# Mutations in a nanobody designed against regulatory protein VirG

The target was regulatory protein VirG from Magnetococcales.

Target sequence: MRQSLDGSPQRDHILIVEDDEGIRELLTDYLTQNGFICSALPDGSKLRETMDRARPDLVVMDLMLPGEDGLTLTRNLRAGATTAHIPIIMLTARVEETDRIIGLEMGADDYLPKPFNPRELLARINSVMRRARSEPVTKSDSSPVKGYRFSGWYLDIASRKLSAPDGEPITLSRKEYELLNIFLQNPQTLLNRDAIMMRYGGREASPFERGIDVQIGRLRKRLQYDNADPQEMIKTVWGQGYMLDVLVETMI

Starting nanobody, numbered sequentially along the chain: QVQLVESGGGLVQAGGSLRLSCAASESLFFFYMMGWFRQAPGPEREFVATIDLSSGSTYYRNSVKGRFTISRDNAKNTVYLQMNNMKPEDTAVYYCAADSRLSPDPRNRYAYWGQGTQVTVSS

Folding the sequences together gives this model.
């Protein structure tokens, strides 16, 4: 596990070099959802400049790039004193064994033929980075969550400040904050009233504890931006409960 | 350092249109939210429009909704504000602002700002 000077964990940074916009966007979205910070380039023309500004922890390199190809870029990175040790996974349309052997001899750490499953890329990234760090397999995060980003909103845990898409700070009541936090810890998960009350660290809700529906209503109003539907993010699932139906990025 | 450079401001007749551009010195990937704020003489800066650079979702101040459109061009690292049916009350200095994806500031969501471009709507 890598940490900053203040002791907080750092998220790993993946640089993607891929000329297909659809693949580039797909990989960026997928890896971001899985806890990485991602940068993306359509070719190698700004590779050195980008790496000087923000050195990645791993590079995903397409072999077939306009201009300098991925093998040439890999060779150049391996020749650079500050970049020689950065792990590289190559994406290739070629499946022949000779292309794989050549790439490994040029210093690639792994290969992934196209088409590929993004889940397989994730597994290879984790494997390669574990080996590059000589770390045993461990649970990676006992660190507190610093905040959540969701649908243009940001919740900061330390200050308990919620920021709207326009940057306006919104003060939440303690109950509103705790309820939002429960949903953010369980995104895209159906929660009935009993499940919500259990996550308050308590017992199942009694028939006389009916404030959850009121608190959901208040929270919906706080999260209503513009004249958007109050149920846009926290949806009612008839007869079953509530769900925060948006993507949530956890900040550690 | 991140730099945001606005262009496209100027003088326009009421009912007219202008298009503002904000070129970022970095890939738009480095930002979570990017958008526009404006400041008329005296009052604080007010939100105009912003775009979530992950999802493409857009958000507008009520008074500009239906008249202004925010958009982006990832290849050019540029965000645009198309302003139609402009009114004298739209007169302001327009600022491009960005929220960092990689180094979020919990106290100031929009940590990066351009120098501003003047927009004047004559009656």
């Amino acid at each position: 596990m890598r940490q900053s000077l203040d002791g907080s964990p750092q998220r790993d940074h993946i640089l993607i070099v891929e000329d297909d916009e659809g693949i580039r966007e797909l990989l960026t979205d997928y890896l971001t959802q899985n806890g990485f910070i991602c940068s993306a380039l359509p070719d190698g023309s700004k590779l050195r400049e980008t790496m000087d500004r923000a050195r990645p922890d791993l590079v995903v390199m397409d072999l077939m790039l306009p201009g300098e190809d991925g093998l040439t870029l890999t060779r150049n990175l391996r020749a650079g004193a500050t970049t020689a040790h950065i792990p590289i996974i190559m994406l290739t349309a070629r499946v022949e064994e000779t292309d794989r052997i050549i790439g490994l001899e040029m210093g690639a750490d792994d290969y992934l033929p196209k088409p590929f499953n993004p889940r397989e890329l994730l597994a290879r990234i984790n494997s390669v980075m574990r080996r590059a760090r000589s770390e045993p397999v461990t649970k990676s995060d006992s660190s507190p969550v610093k905040g959540y980003r969701f649908s243009g909103w940001y919740l900061d845990i330390a200050s308990r400040k919620l920021s709207a898409p326009d940057g306006e700070p919104i003060t939440l009541s303690r109950k509103e904050y705790e309820l939002l936090n429960i949903f953010l810890q369980n995104p895209q998960t159906l929660l009935n009233r009993d499940a919500i009350m259990m996550r308050y660290g308590g017992r199942e809700a009694s028939p006389f504890e009916r404030g959850i529906d009121v608190q959901i209503g208040r929270l919906r109003k706080r999260l209503q931006y513009d004249n958007a539907d109050p149920q846009e993010m926290i949806k009612t699932v008839w007869g079953q409960g509530y769900m925060l139906d948006v993507l949530v990025e956890t900040m550690i | 350092q991140v730099q945001l450079v606005e262009s496209g401001g100027g003088l326009v007749q009421a009912g007219g249109s202008l298009r503002l551009s904000c070129a970022a010195s970095e890939s738009l990937f480095f930002f979570y939210m990017m958008g526009w704020f404006r400041q008329a003489p005296g009052p604080e800066r007010e939100f105009v429009a912003t775009i979530d650079l992950s999802s493409g979702s857009t958000y507008y101040r009520n008074s500009v909704k239906g008249r202004f459109t925010i958009s982006r061009d990832n290849a050019k690292n540029t965000v645009y504000l198309q302003m139609n049916n402009m009114k004298p009350e739209d007169t302001a200095v327009y600022y491009c602002a960005a929220d960092s994806r990689l180094s979020p500031d919990p106290r100031n969501r929009y940590a990066y700002w351009g120098q501003g471009t003047q927009v004047t709507v004559s009656s």

No experimental data were used; all structures and effects on binding are computational predictions.

## Design 1

The nanobody received aspartate in place of Glu26, alanine in place of Asp52, histidine in place of Arg109 and tryptophan in place of Tyr110. Glu26 had no consistent contact, and Asp52 grazed target Ser151 and Gly152. In CDR3, Arg109 hydrogen-bonded to the target backbone at Gly152 and Ala164, and Tyr110 did so at Pro165.

Predicted binding was reduced, and the complex could not be modelled reliably. Disruption of the CDR3 hydrogen bonds may have contributed, although no mutation was isolated.

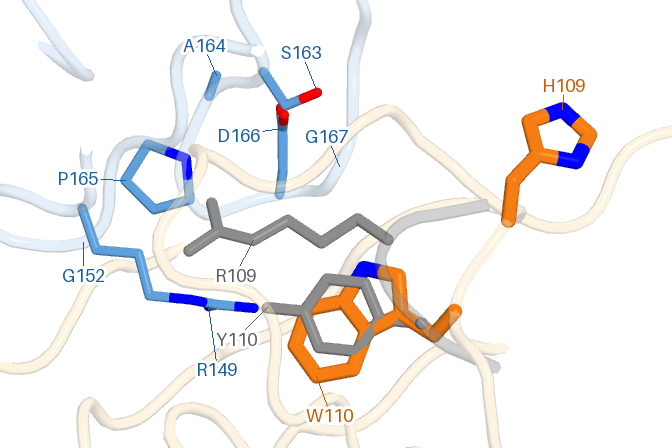
Histidine in place of Arg109 and tryptophan in place of Tyr110, overlaid on the parent pose near target Gly152, Ala164 and Pro165, with old side chains gray, new ones orange and target residues blue. The close-ups each come from a single predicted structure, whose polar contacts are dashed; a bond that most other predictions lack is treated as absent in the text.

## Design 2

Isoleucine was introduced in place of Ser27 and of Asp99, threonine in place of Pro106 and serine in place of Arg109. Ser27 had no regular partner, Asp99 formed a salt bridge with target Arg149, and Pro106 rested against target Asp156. Arg109 made the backbone bonds described above.

The set was predicted to be harmful, and no dependable pose emerged. Isoleucine cannot form a salt bridge and serine lacks the reach of arginine, so either loss could have mattered.

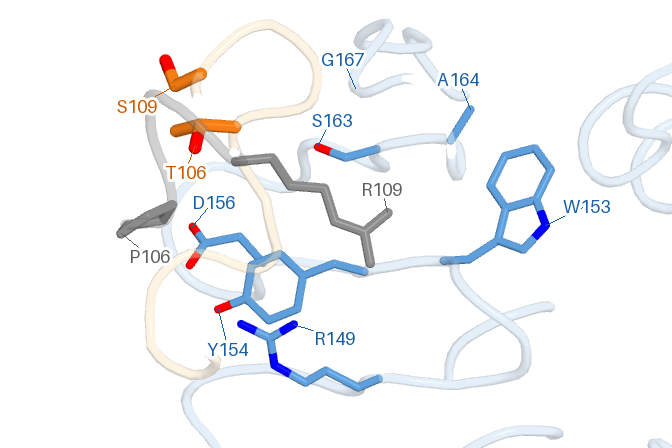
Serine in place of Arg109 and threonine in place of Pro106, overlaid on the parent pose near target Trp153, Asp156 and Ala164.

## Design 3

The only mutation was glutamate in place of Asp99, the CDR3 residue paired with target Arg149.

The modelled interaction became stronger, and this design became the parent sequence. Glu99 itself made only marginal contact with target Arg149, but the nanobody shifted. In CDR1, Ser27 gained a hydrogen bond to the target's own Asp99, and Phe29 met target Leu63 and Met64. The longer side chain may have helped by repositioning the loops while retaining a negative charge.

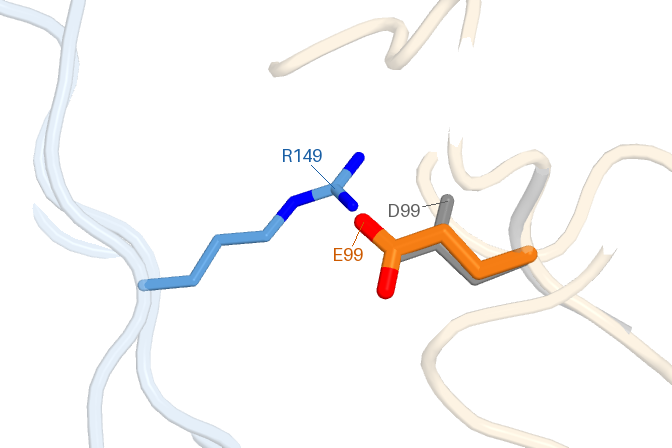
Glutamate in place of Asp99 beside target Arg149, with the previous nanobody overlaid on the new pose.

## Design 4

This design carried aspartate in place of Tyr32, asparagine in place of Asp52, serine in place of Leu102 and tyrosine in place of Pro104. Tyr32 lay against target Arg149 and Gly152 and bonded to the Phe150 backbone, while Asp52 bonded to the target's Gly152 backbone. Leu102 touched target Glu105 and Met106, and Pro104 touched target Arg149, Tyr154 and Met251.

Predicted binding was much weaker, with no credible placement on the target. Replacing an aromatic ring and a leucine with small polar groups probably removed useful packing, but individual effects could not be separated.

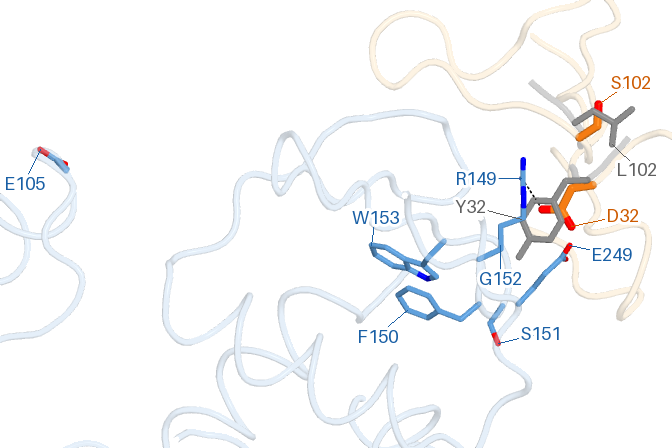
Aspartate in place of Tyr32 and serine in place of Leu102, with target Glu105, Arg149, Phe150 and Gly152.

## Design 5

The mutations were aspartate in place of Ser55, glutamate in place of Tyr59, arginine in place of Leu102 and serine in place of Arg109. Ser55 brushed target Leu247, and Leu102 met target Glu105 and Met106. Tyr59, in CDR2, bonded to the target's Ser151 backbone and contacted Pro165 and Tyr225. Arg109 bonded to the target backbone at Gly152, Ser163 and Ala164.

The combination was predicted to be severely damaging, and its pose was uncertain. Loss of the tyrosine ring or of the arginine's hydrogen bonds is a plausible cause.

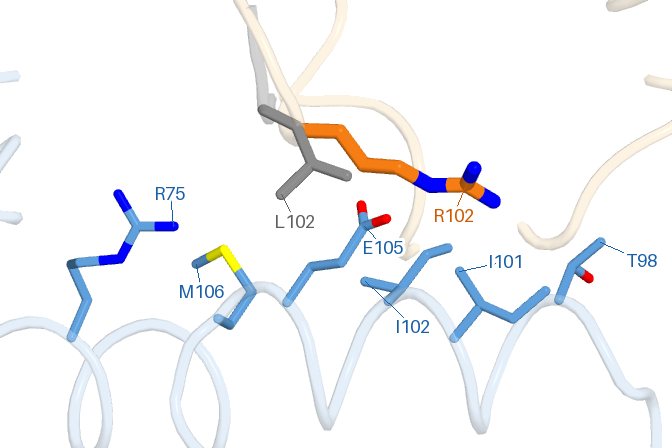
Arginine in place of Leu102, overlaid on the parent pose near target Ile102, Glu105 and Met106.

## Design 6

Leucine was placed in the position of Tyr110, which hydrogen-bonded to the backbone of target Pro165 and leaned on target Asp166.

This mutation alone greatly weakened predicted binding and left the pose unresolved. Leucine offers hydrophobic bulk but neither a ring nor a hydroxyl, suggesting that bulk was insufficient beside this target loop.

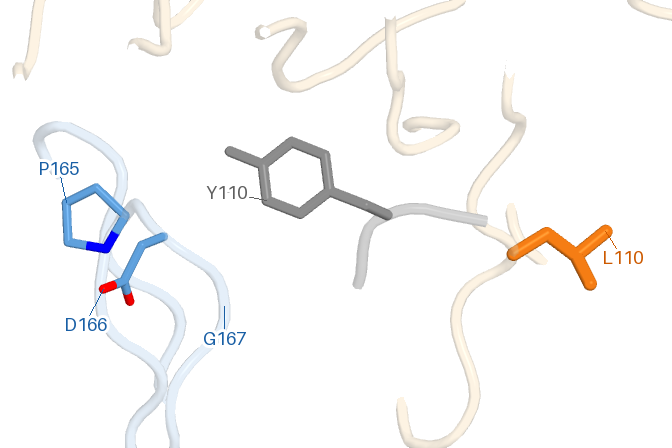
Leucine in place of Tyr110, overlaid on the parent pose beside target Pro165, Asp166 and Gly167.

## Design 7

Aspartate in place of Glu26 was examined alone. In the current parent, this CDR1 glutamate touched target Thr98.

The modelled interaction weakened. Asp26 had no persistent contact, and as the pose moved, nanobody Ser27, Phe29 and Tyr32 lost contacts with target Asp99, Met64 and Phe150, respectively. Nanobody Arg109 also approached the like-charged target Arg149. The shorter side chain may have supported CDR1 less well.

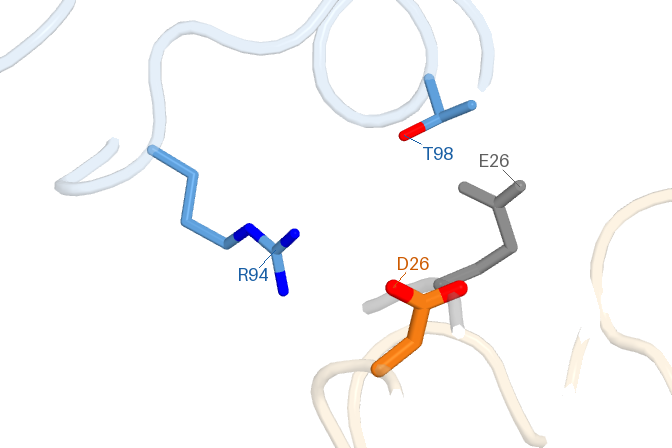
Aspartate in place of Glu26, with target Arg94 and Thr98.

## Design 8

CDR3 received valine in place of Leu102, which contacted target Glu105 and Met106.

The mutation was predicted to be harmful. In a shifted pose, Val102 met target Pro118 instead, the new CDR1 contacts of design 3 disappeared, and nanobody Arg107 came near the positively charged target Lys161. The shorter, β-branched valine may have been unable to sustain the parent arrangement.

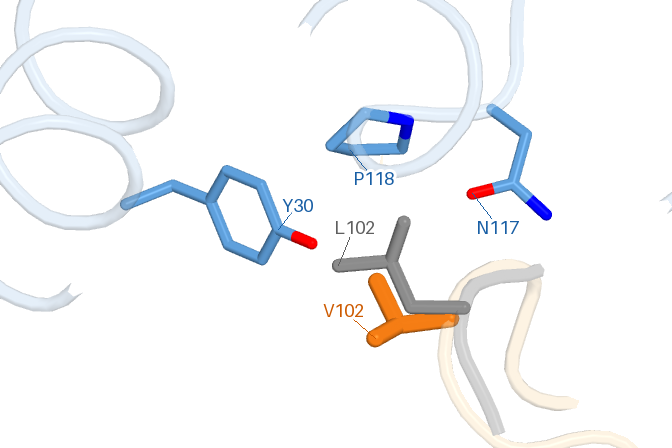
Valine in place of Leu102 near target Tyr30, Asn117 and Pro118, with the parent overlaid on the new pose.

## Design 9

Tyrosine was introduced in place of Phe29 and of Asp52, aspartate in place of Tyr59 and lysine in place of Tyr110. Phe29 contacted target Leu63, Met64, Asp69 and Leu71. Asp52, Tyr59 and Tyr110 bonded to the target backbone at Gly152, Ser151 and Pro165, respectively.

Predicted binding fell sharply, and no reliable complex was obtained. Given design 6, losing Tyr110 might have sufficed, so little could be inferred about the other mutations.

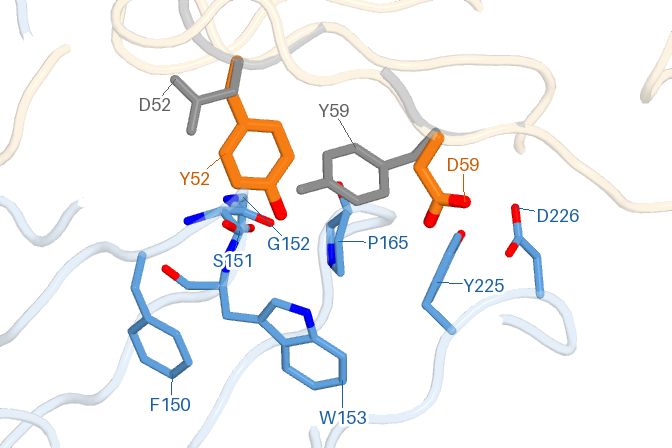
Aspartate in place of Tyr59 and tyrosine in place of Asp52, overlaid on the parent pose near target Ser151, Gly152, Pro165 and Tyr225.

## Design 10

This design had leucine in place of Met33, a CDR1 residue lying against target Gly152 and Pro165.

The mutation was predicted to be highly advantageous and was carried into the parent sequence. Leu33 kept the same partners. Nearby, nanobody Tyr32 gained a hydrogen bond to the backbone of target Ser151, and Asp52 settled against that serine, although some contacts were lost elsewhere. The less flexible leucine may have fitted the glycine and proline surface more snugly, but the contacts alone did not explain so large a gain.

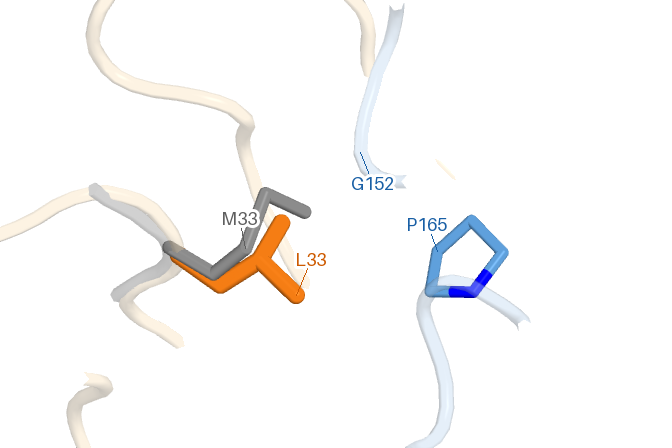
Leucine in place of Met33, with target Gly152 and Pro165.

## Design 11

CDR2 received valine in place of Ser54, alanine in place of Ser57 and leucine in place of Thr58, and CDR3 received serine in place of Pro104. Ser54 bonded to target Thr72, Ser57 skimmed target Ser151, and Thr58 had no consistent partner. Pro104 contacted target Arg149, Tyr154 and Met251.

Predicted binding improved, and all four mutations entered the parent sequence. The new CDR2 residues made little or no contact. In a shifted pose, Ser104 and the backbone of nanobody Ser103 hydrogen-bonded to target Arg149, while Phe29 left target Met64 and Asp69. A small polar residue may suit the neighbourhood of that arginine, but the gain could not be assigned to one mutation.

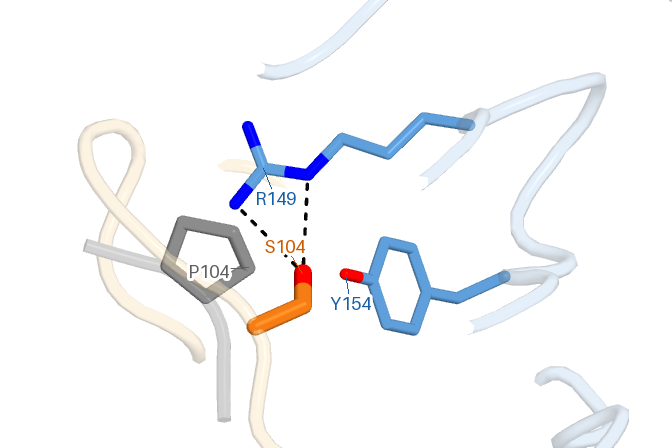
Serine in place of Pro104 beside target Arg149 and Tyr154, with the previous nanobody overlaid on the new pose.

## Design 12

The single mutation was glycine in place of Tyr110, which still bonded to the backbone of target Pro165.

The modelled interaction became far weaker, and the nanobody could not be positioned with confidence. Glycine removes the side chain and adds flexibility. As in design 6, the tyrosine's ring and hydrogen bond were probably needed.

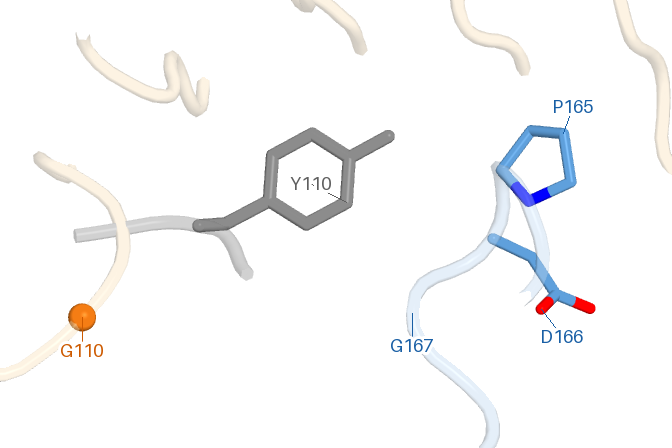
Glycine in place of Tyr110, overlaid on the parent pose beside target Pro165, Asp166 and Gly167.

## Design 13

Proline was introduced in place of Arg101. This CDR3 arginine formed a salt bridge with target Glu249 and bonded through its backbone to target Arg149, despite their like charges.

The mutation was predicted to be very damaging. The pose moved, Pro101 lay against target Arg119, and nanobody Tyr32 lost its bonds to the target backbone at Phe150 and Gly152. Proline removes the charge and restricts the backbone, either of which could have dislodged the loop.

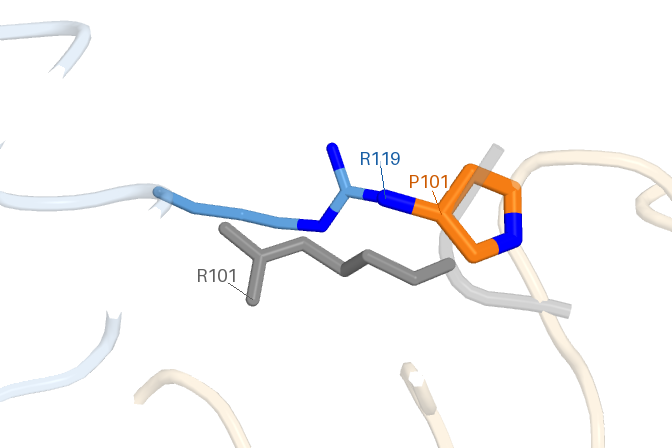
Proline in place of Arg101 beside target Arg119, with the parent overlaid on the new pose.

## Design 14

This design combined valine in place of Leu33, histidine in place of Arg101, proline in place of Ser103 and glutamate in place of Tyr110. Leu33 touched target Gly152 and Pro165, Arg101 paired with target Glu249, the Ser103 backbone bonded to target Arg149, and Tyr110 bonded to target Pro165.

Predicted binding was greatly reduced, without a trustworthy pose. Positions 33, 101 and 110 had each proved sensitive alone, so several losses may have combined.

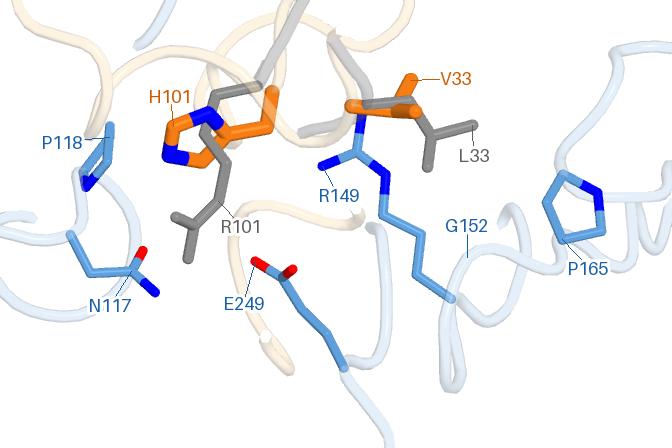
Histidine in place of Arg101 and valine in place of Leu33, overlaid on the parent pose near target Arg149, Gly152, Pro165 and Glu249.

## Design 15

The nanobody received isoleucine in place of Ser100, whose backbone hydrogen-bonded to target Arg149.

Predicted binding was weaker. Ile100 preserved that bond, so the contacts did not explain the result. A bulky, branched side chain may have been less compatible with the shape of CDR3.

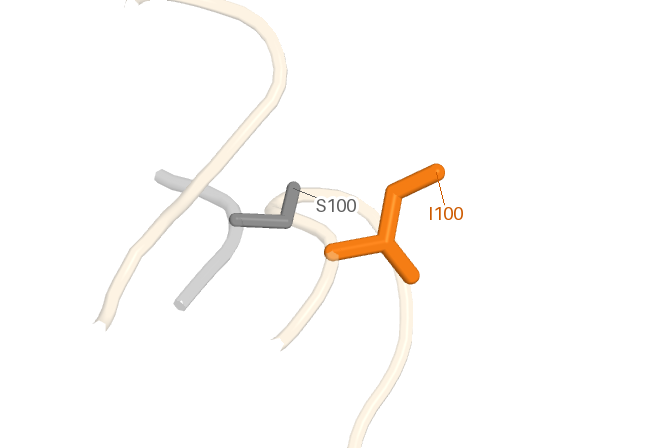
Close-up of isoleucine in place of Ser100.

## Final sequence and interface preferences

Design 11 was the best overall, with much stronger predicted binding than the start and a confidently modelled interface. It carried Leu33, Val54, Ala57, Leu58, Glu99 and Ser104.

Final nanobody: QVQLVESGGGLVQAGGSLRLSCAASESLFFFYLMGWFRQAPGPEREFVATIDLVSGALYYRNSVKGRFTISRDNAKNTVYLQMNNMKPEDTAVYYCAAESRLSSDPRNRYAYWGQGTQVTVSS

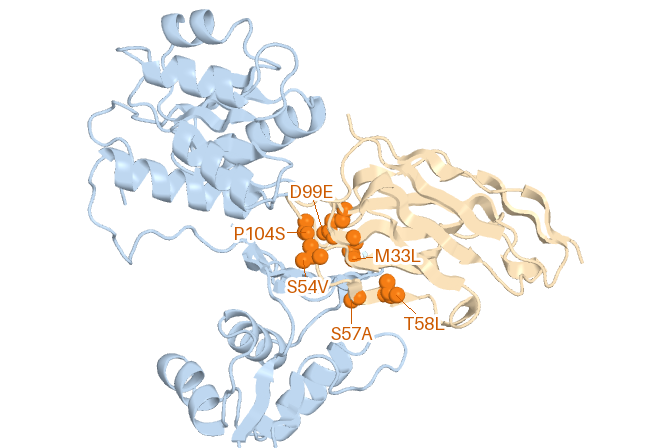
The final complex, with the target pale blue, the nanobody pale orange and side chains differing from the start as orange spheres.

The predictions favored close packing and hydrogen bonds to the target backbone around Phe150 to Gly152 and Ser163 to Pro165. On the nanobody, leucine was preferred to methionine at position 33, and tyrosine to leucine or glycine at 110. Tyr32, Asp52, Tyr59 and Arg109 also bonded to this backbone, although none was mutated alone. Framework Phe47 contacted target Asp166 and Tyr225.

Around target Arg149, the predictions favored a polar CDR3. Nanobody Glu99 formed a salt bridge with it in the final model, the backbones of residues 100, 101 and 103 hydrogen-bonded to it, and so did Ser104. Nanobody Arg101 supplied a positive charge for target Glu249, while hydrophobic Leu102 ended against target Leu26 and Pro118.

The predictions argued against replacing nanobody Tyr110, placing proline at 101 or isoleucine at 100, and shortening Glu26 or Leu102, even when their charge or hydrophobic character was preserved.